# Reading a minibinder interface, mutation by mutation

The target is an Activator of Hsp90 ATPase homologue 1/2-like C-terminal domain-containing protein: MTDTEDLRIERTLDAPIELVWAMWTETEHFAGWYGPTGATIPRAEMDVRVGGRRRIDMEVETPGGPMTMAFVGEYHEVDAPTRLVYSESMADGAGAPGETSVVVELTGLGDRTRMVLTHVGVAPDSPGAQGWAMALDKLAARLAALPG

The starting design is an 86-residue minibinder: MDEKTRKVFIKFFKKLGESLKDFPDVSLSVDEDERINIVLDDDGERKVFSIPVDDFLNPLEYIMGKMPNNPKIQLKFLRKILKHFQ

Structure prediction before any mutation:
């Protein structure tokens, strides 16, 4: 039991808590920031309620042509606007092996929001922090581009 | 890619290579030229890849961020990626 840490990322975002919550829970917003730079999300389905299903289809360019993948999961906690918990795994035909969980905790700081993201099942020393950093930079940019 | 990210990625693949020593149909190592060298023995067909770490990274870095800490799952994803390198 010596390797029990999960990947944890903390960011303070220049937006009120309700807008940050919308970035995670509104399908059009989430699809606008999720994934690496240059990725597209041709299909996103998010039933954001406890027991609701999610599916994010992602397409990225590689030297060998476009690579497609799908991420599927279920929302386990939806406590607006402070806490969101959902599962995630890659779809690969008959099953959903290798499930992880994403825990998002938001604290309102007036015009700003503290966000703590925990990716349960992902090691802290994996490339995961860099991967999330790319996506969260897009989230911050999307927040800055919104009228309010 | 920046040097910090390259080092994290090289360390990740070296750890994966060590974890795969118990898997008879695959070997993975990172050499002194920072190439990821992979040999797969899949259904009697031997496949060999030697890929510079810099060529491996854009979608893989994000996708690595979503992978469970489990070498069986990581290998399954790696096999999917390698189809795009021939």
């Amino acid at each position: 039991m010596t390797d029990t840490e999960d990947l944890r990322i903390e960011r303070t975002l220049d937006a009120p808590i309700e807008l940050v919550w919308a970035m995670w829970t509104e399908t059009e917003h989430f699809a606008g920031w999720y994934g690496p730079t240059g990725a597209t999300i041709p299909r996103a389905e998010m039933d954001v309620r406890v027991g609701g299903r999610r599916r994010i289809d992602m397409e990225v360019e590689t030297p060998g042509g476009p690579m497609t993948m799908a991420f599927v999961g279920e929302y386990h906690e939806v406590d607006a606007p402070t806490r969101l918990v959902y599962s995630e795994s890659m779809a690969d035909g008959a099953g959903a092996p290798g499930e992880t969980s994403v825990v998002v905790e938001l604290t309102g700081l007036g015009d700003r929001t503290r966000m703590v993201l925990t990716h349960v099942g992902v090691a802290p020393d994996s490339p995961g922090a860099q991967g999330w950093a790319m996506a969260l930079d897009k989230l911050a940019a999307r927040l800055a581009a919104l009228p309010g | 890619m920046d040097e910090k990210t390259r080092k994290v990625f090289i360390k990740f693949f070296k750890k994966l290579g060590e974890s795969l020593k118990d898997f008879p149909d695959v070997s993975l190592s990172v050499d002194e030229d920072e190439r990821i060298n992979i040999v797969l023995d899949d259904d009697g067909e031997r496949k060999v890849f030697s890929i510079p770490v810099d060529d491996f990274l854009n979608p893989l870095e994000y996708i690595m961020g979503k992978m469970p800490n489990n070498p069986k799952i990581q290998l399954k994803f790696l096999r999917k990626i390698l189809k795009h390198f021939q």

The target's site includes strands carrying Met58, Val60, Met67, Met69 and Met90, a helix carrying Pro127, Gln130 and Met134, and loops carrying Tyr34, Pro36 and Thr62. The binder meets it with three helices and a loop. All structures and outcomes here are a model's predictions, plausible but untested by experiment.

Each design is compared with the reference, the best one up to that point. Mutated residues always belong to the binder.

## 1. Gly65 and Lys76

Gly65 in helix 2 makes a backbone hydrogen bond to target His119, and Lys76 in helix 3 forms a salt bridge with target Asp92. What follows from Gly65 to Gln with Lys76 to Ile?

Result: The design ranks lower. Gln65 keeps its bond and reaches target Gly131 and Trp132, but Ile76 only grazes target Met90. The lost salt bridge may matter, though neither mutation is tested alone.

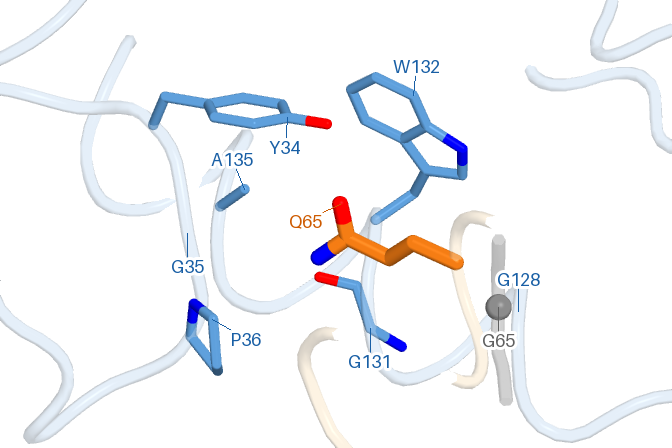
Gly65 to Gln near target Gly131 and Trp132, with the old side chain gray, the new one orange and target residues blue. These views use one predicted model apiece and draw its polar contacts as dashes; the text follows the consensus of the predictions, so the two can differ.

## 2. Pro59

Pro59 in helix 2 rests against target Val60. How does Pro59 to Phe fare?

Result: Predicted affinity is lower. The ring meets target Thr62 instead, while binder Met64 and Lys66 lose contacts. Its bulk probably disturbs how the helix sits.

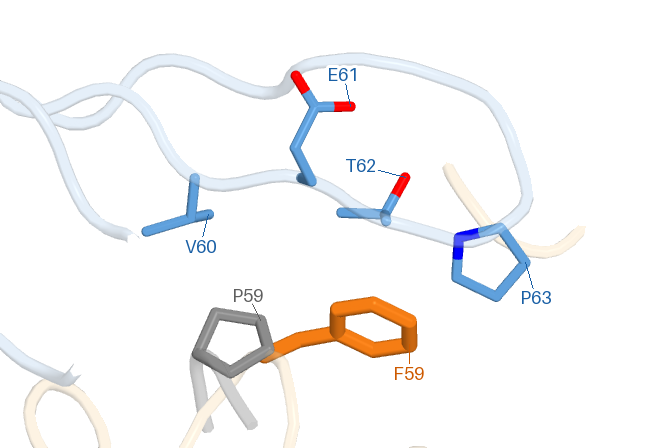
Pro59 to Phe beside target Val60 and Thr62.

## 3. Asn58

Asn58 in helix 2 brushes target Pro36, Thr37 and Met134. What does Asn58 to Val do?

Result: It is computed to be favorable and becomes the reference. Val58 has no lasting contact, but binder Leu60 gains target Val60 and Met67, even as binder Tyr62 loses target Tyr34. The benefit may be indirect, through reseating the helix.

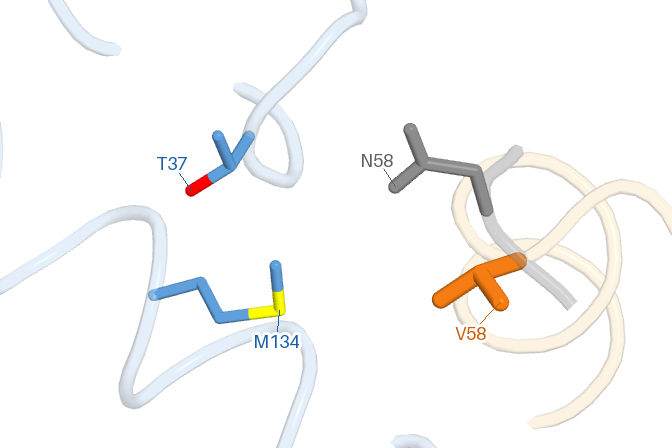
Asn58 to Val with target Thr37 and Met134.

## 4. Phe12, Leu57 and Lys80

Phe12 in helix 1 touches target Pro127, and Leu57 in helix 2 touches target Thr62 and Pro63. Lys80 in helix 3 engages target Met67, Thr68 and Asp92. What about Phe12 to Gln, Leu57 to Phe and Lys80 to Asp together?

Result: The design ranks far lower, and the binder moves. Gln12 bonds to the backbone of target Asp125, Phe57 meets target Gln130 and Met134, and Asp80 disengages. Reversing a charge that paired with an acid is one plausible cause.

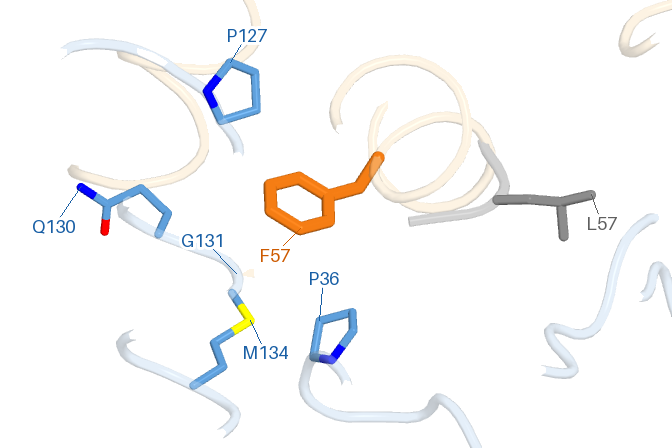
Leu57 to Phe near target Gln130 and Met134, with the old binder overlaid on the new pose.

## 5. Val8, Pro59 and Tyr62

Val8 in helix 1 touches target Pro127 and Gln130, and Pro59 touches target Gly38 and Val60. Tyr62 in helix 2 spans target Pro36, Pro127, Gln130, Gly131 and Met134. How do Val8 to Thr, Pro59 to Ala and Tyr62 to Arg fare?

Result: Predicted affinity is much lower, and the binder cannot be placed reliably. A charge in a largely nonpolar patch may be costly, but there are no contacts to check this against.

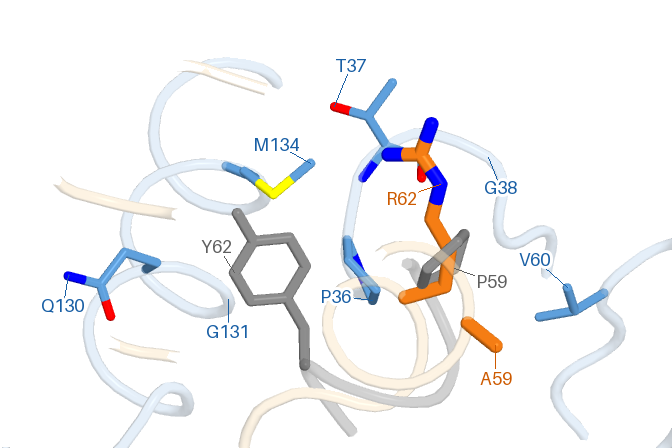
Tyr62 to Arg and Pro59 to Ala, overlaid on the earlier pose near target Pro36, Val60 and Met134.

## 6. Tyr62

Tyr62 lies between target Pro36 and the Gln130 helix. What happens with Tyr62 to Leu?

Result: The mutation is computed to be unfavorable. Leu62 keeps target Pro36 but leaves the helix for target Met58, Val60 and Met69. A branched side chain may fit poorly against these strands.

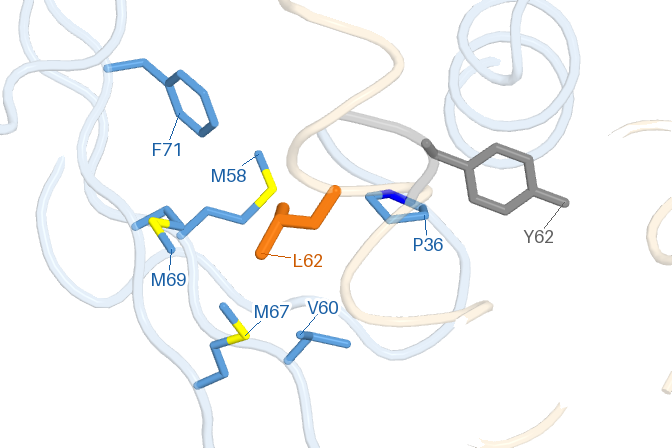
Tyr62 to Leu near target Pro36, Met58 and Met69, with the old binder overlaid on the new pose.

## 7. Glu61

Glu61 in helix 2 now only skims target Pro127. Does Glu61 to Leu matter?

Result: The design ranks higher and takes over as the reference. Leu61 is just as peripheral, so its contacts do not explain the gain. Leucine may stabilize the helix or spare the interface an unpaired charge.

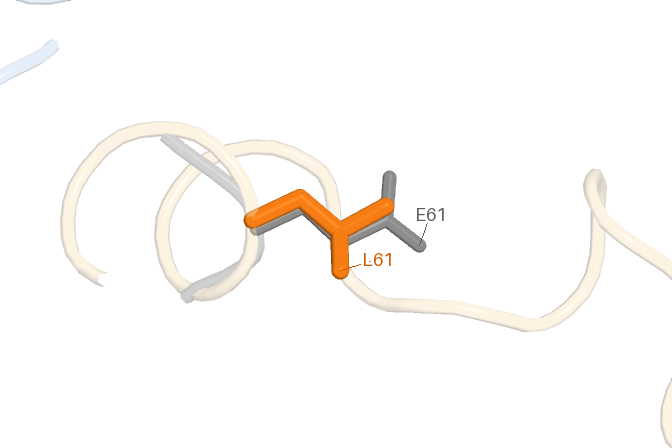
Glu61 to Leu, with no target residue near enough to draw.

## 8. Tyr62 and His84

Tyr62 covers the same patch and now hydrogen bonds to target Gln130. His84 in helix 3 touches target Thr62 and Met67. What comes of Tyr62 to Ala with His84 to Asn?

Result: Predicted affinity is higher, and both mutations carry forward. Ala62 retains only target Pro36, while Asn84 hydrogen bonds to target Thr62. Closer seating and the new bond could each contribute.

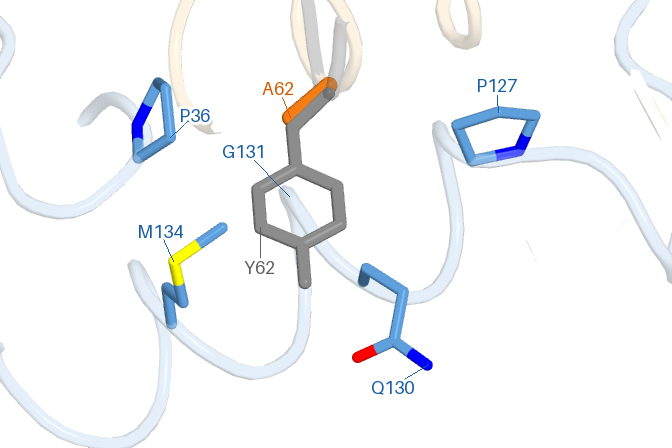
Tyr62 to Ala with target Pro36, Gln130 and Met134.

## 9. Phe77

Phe77 in helix 3 lies against target Met67, Met69 and Met90. What is the effect of Phe77 to Trp?

Result: The design ranks lower. Trp77 touches the same methionines, suggesting that the larger ring adds crowding without finding new partners.

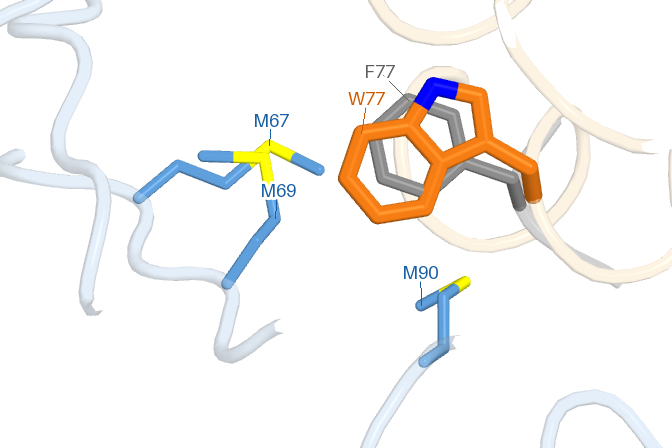
Phe77 to Trp among target Met67, Met69 and Met90.

## 10. Ile73

Ile73 in helix 3 contacts target Pro97. How does Ile73 to Val compare?

Result: The ranking is essentially unchanged, and the reference keeps Ile73. Valine still reaches target Pro97, so the extra carbon seems dispensable.

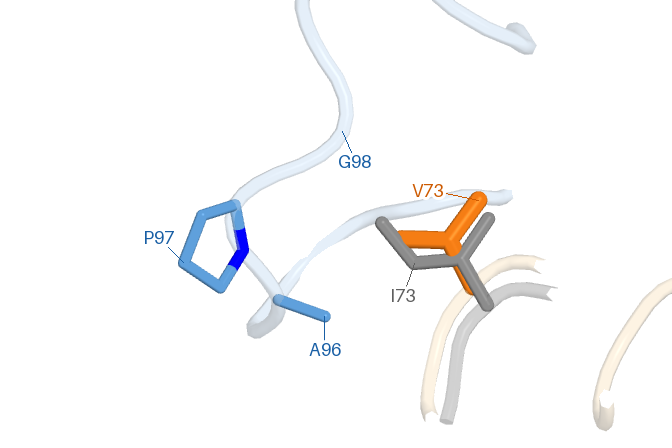
Ile73 to Val beside target Pro97 and Gly98.

## 11. Leu60

Leu60 in helix 2 sits against target Val60 and Met67. What does Leu60 to Val bring?

Result: It is computed to be unfavorable. The binder repositions, and its Val60 faces target Pro127 instead. With the rest of this reference unchanged, the new contacts apparently do not repay those lost.

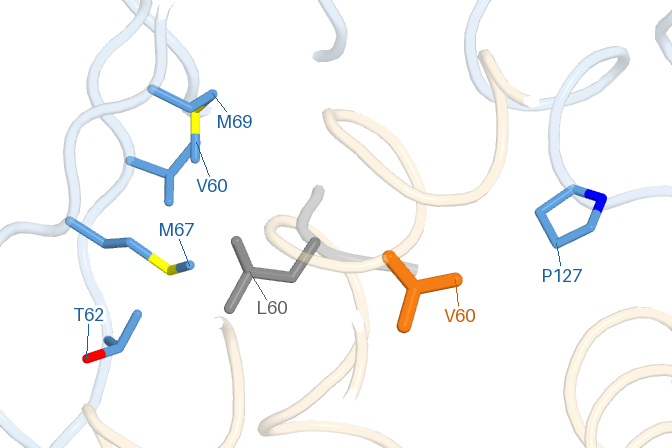
Leu60 to Val with target Val60, Met67 and Pro127.

## 12. Leu60, Asn69 and Phe77

Leu60 touches target Val60 and Met67, loop residue Asn69 makes a backbone bond with target Gly121, and Phe77 covers the methionines. What follows from Leu60 to His, Asn69 to Leu and Phe77 to Glu?

Result: Predicted affinity is far lower. In an altered pose, His60 meets target Pro127 and Leu69 trades the backbone bond for contact with target Ala123. Glu77 lands near target Asp92, where repulsion may add to the cost.

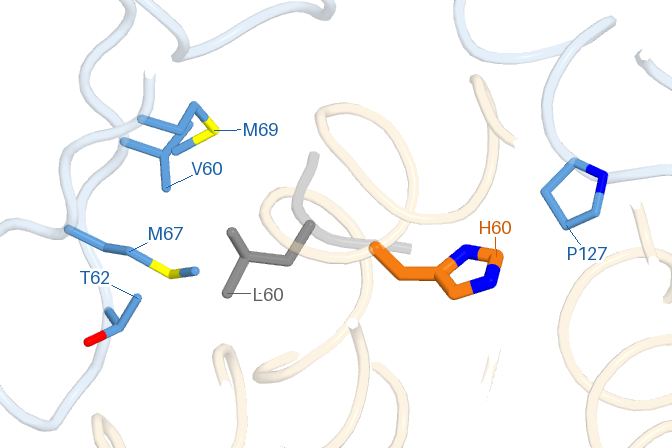
Leu60 to His with target Val60, Met67 and Pro127.

## 13. Ile63 and Lys66

In helix 2, Ile63 touches target Pro36, Met58 and Met69. Lys66 hydrogen bonds to target Tyr34 and contacts target His119, Gly128 and Trp132. How do Ile63 to Ala and Lys66 to Arg fare?

Result: The design ranks much lower. Ala63 reaches only target Met69, while Arg66 keeps target Tyr34 and Trp132 but loses the others. Thinner nonpolar packing, a poor fit for arginine, or both may be responsible.

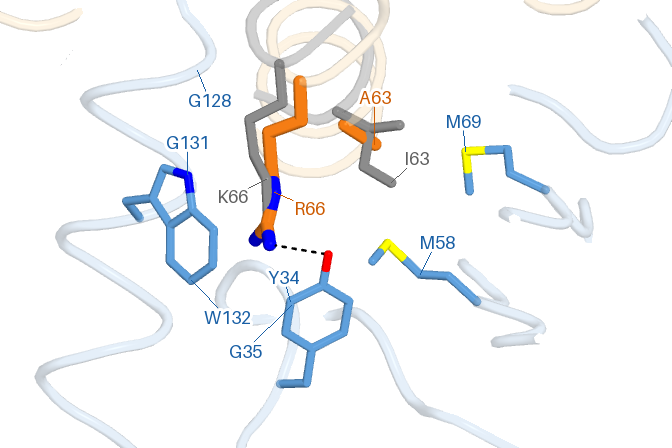
Lys66 to Arg and Ile63 to Ala near target Tyr34, Met58, Met69 and Trp132.

## 14. Ile73 and Phe77

Ile73 touches target Pro97, and Phe77 touches the methionine cluster. What happens with Ile73 to Met and Phe77 to Asp?

Result: The pair is computed to be strongly unfavorable, and the binder changes position. Met73 hardly reaches target Pro97, and Asp77 keeps only target Met90. An acid probably suits this greasy surface poorly, though its effect is not isolated.

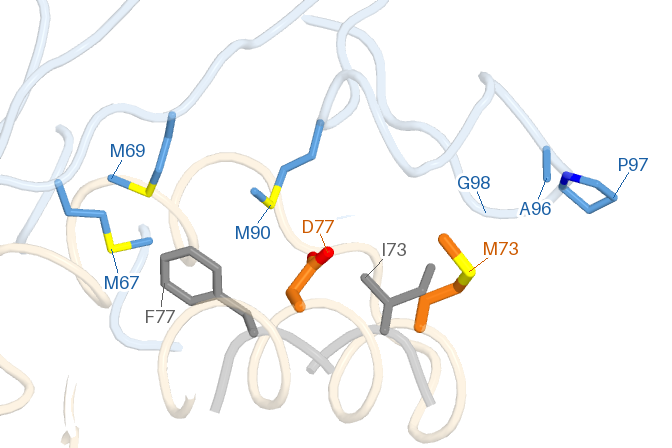
Phe77 to Asp and Ile73 to Met near target Met67, Met69, Met90 and Pro97.

## 15. Pro59

Pro59 now contacts target Pro36, Gly38 and Val60. What does Pro59 to Ser do?

Result: Predicted affinity is about the same, and the reference stands. Ser59 keeps only target Pro36. Given the earlier phenylalanine, compactness may matter more here than proline itself.

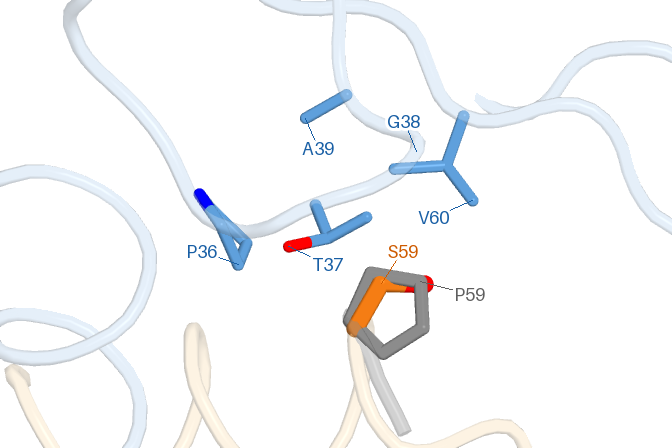
Pro59 to Ser beside target Pro36, Gly38 and Val60.

## 16. Val58, Leu60 and Phe77

Val58 now touches target Met134, Leu60 touches target Val60 and Met67, and Phe77 lies on the methionines. What comes of Val58 to Ile, Leu60 to Val and Phe77 to Gly?

Result: The design ranks higher and becomes the reference. The binder settles differently, with Ile58 against target Pro36, Val60 and Thr62. Binder Val60 meets target Pro127, Leu61 gains target Pro36, and Gly77 has no lasting partner. Since Leu60 to Val alone ranks lower, the gain probably depends on its companions, perhaps with isoleucine filling vacated space and glycine making room.

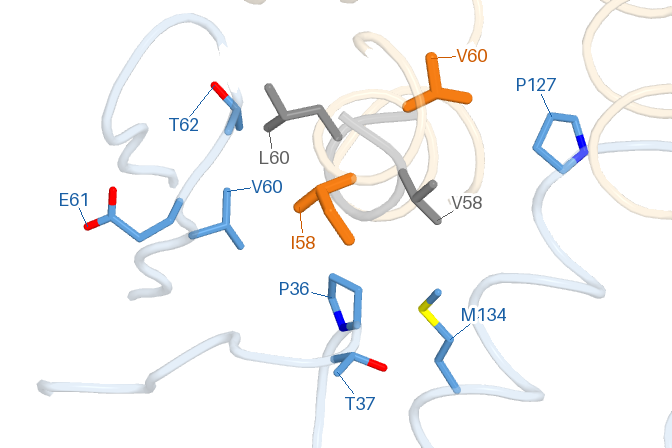
Val58 to Ile and Leu60 to Val near target Pro36, Val60, Thr62 and Pro127.

## 17. Gly65, Pro68 and Asn84

Gly65 lightly contacts target Val122, Pro127 and Gly128, and loop residue Pro68 touches target Gly98 and Thr100. Asn84 hydrogen bonds to target Thr62 and the backbone of target Gly64 and Gly65. What about Gly65 to Leu, Pro68 to His and Asn84 to Leu?

Result: Predicted affinity is sharply lower. Leu65 finds no stable partner, and His68 makes a backbone bond with target Gly121. Leu84 still touches the target loop, but its side chain cannot hydrogen bond, a likely part of the loss.

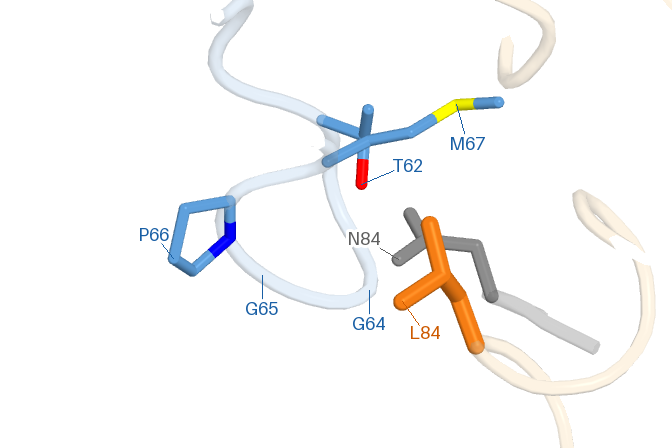
Asn84 to Leu beside target Thr62, Gly64, Gly65 and Met67.

## 18. Ala62

Ala62 touches target Pro36 and Met69. How does Ala62 to Ile fare?

Result: It ranks far lower. Ile62 adds target Ala39, Met58, Val60 and Phe71, yet binder Lys80 and Asn84 lose their hydrogen bonds to target Thr68 and Thr62. As with leucine, branched bulk may wedge against the strands and disturb the fit elsewhere.

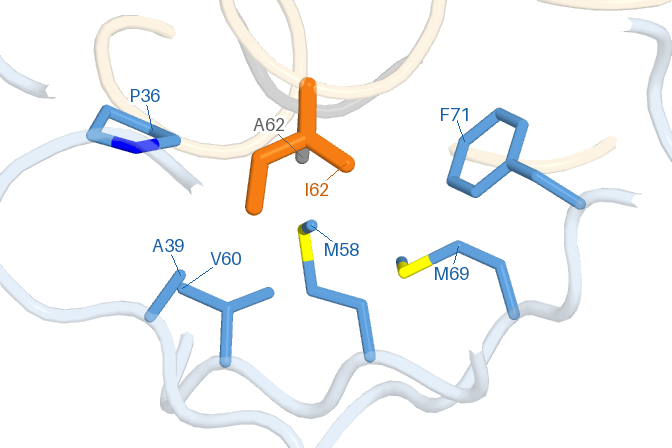
Ala62 to Ile among target Pro36, Met58, Val60, Met69 and Phe71.

## What this target wants

Design 16 is the best overall, ranking far above the start with a confidently predicted interface: MDEKTRKVFIKFFKKLGESLKDFPDVSLSVDEDERINIVLDDDGERKVFSIPVDDFLIPVLAIMGKMPNNPKIQLKGLRKILKNFQ

It carries Asn58 to Ile, Leu60 to Val, Glu61 to Leu, Tyr62 to Ala, Phe77 to Gly and His84 to Asn.

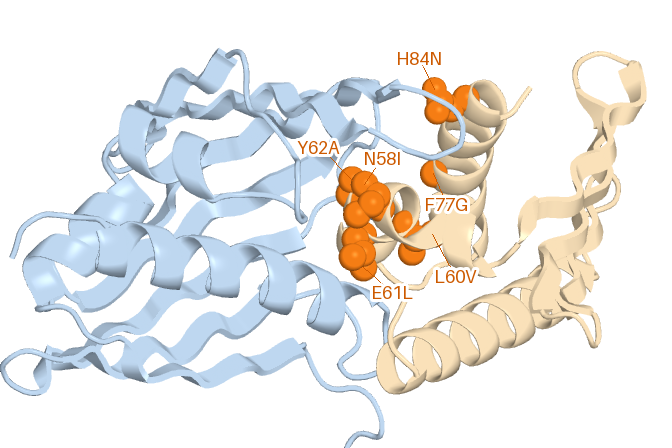
The final complex, with the target pale blue, the binder pale orange and side chains that differ from the start as orange spheres.

The predictions favor a nonpolar, closely fitted helix 2. Binder Ile58 covers target Pro36 and Val60, Ala62 and Ile63 meet target Met69, and Leu61 occupies the patch that Tyr62 once covered. Binder Val8, Phe9, Phe12 and Val60 gather around target Pro127, while Pro68 and Ile73 meet target Gly98. Serine at binder position 59 and valine at 73 appear tolerated.

Polar anchors complete the modelled interface: binder Lys15 pairs with target Asp125, Lys66 bonds to target Tyr34, Lys80 to the backbone of target Thr68, and Asn84 to the target's Thr62 loop.

The predictions disfavor large rings at binder position 59, leucine or isoleucine at 62, and tryptophan at 77. Acids at 77 or 80 also look risky, though they appear only in combinations. Valine at 60 and glycine at 77 are supported only as a set with Ile58. Overall, the predictions favor side chains that fit together over those that simply touch more of the target.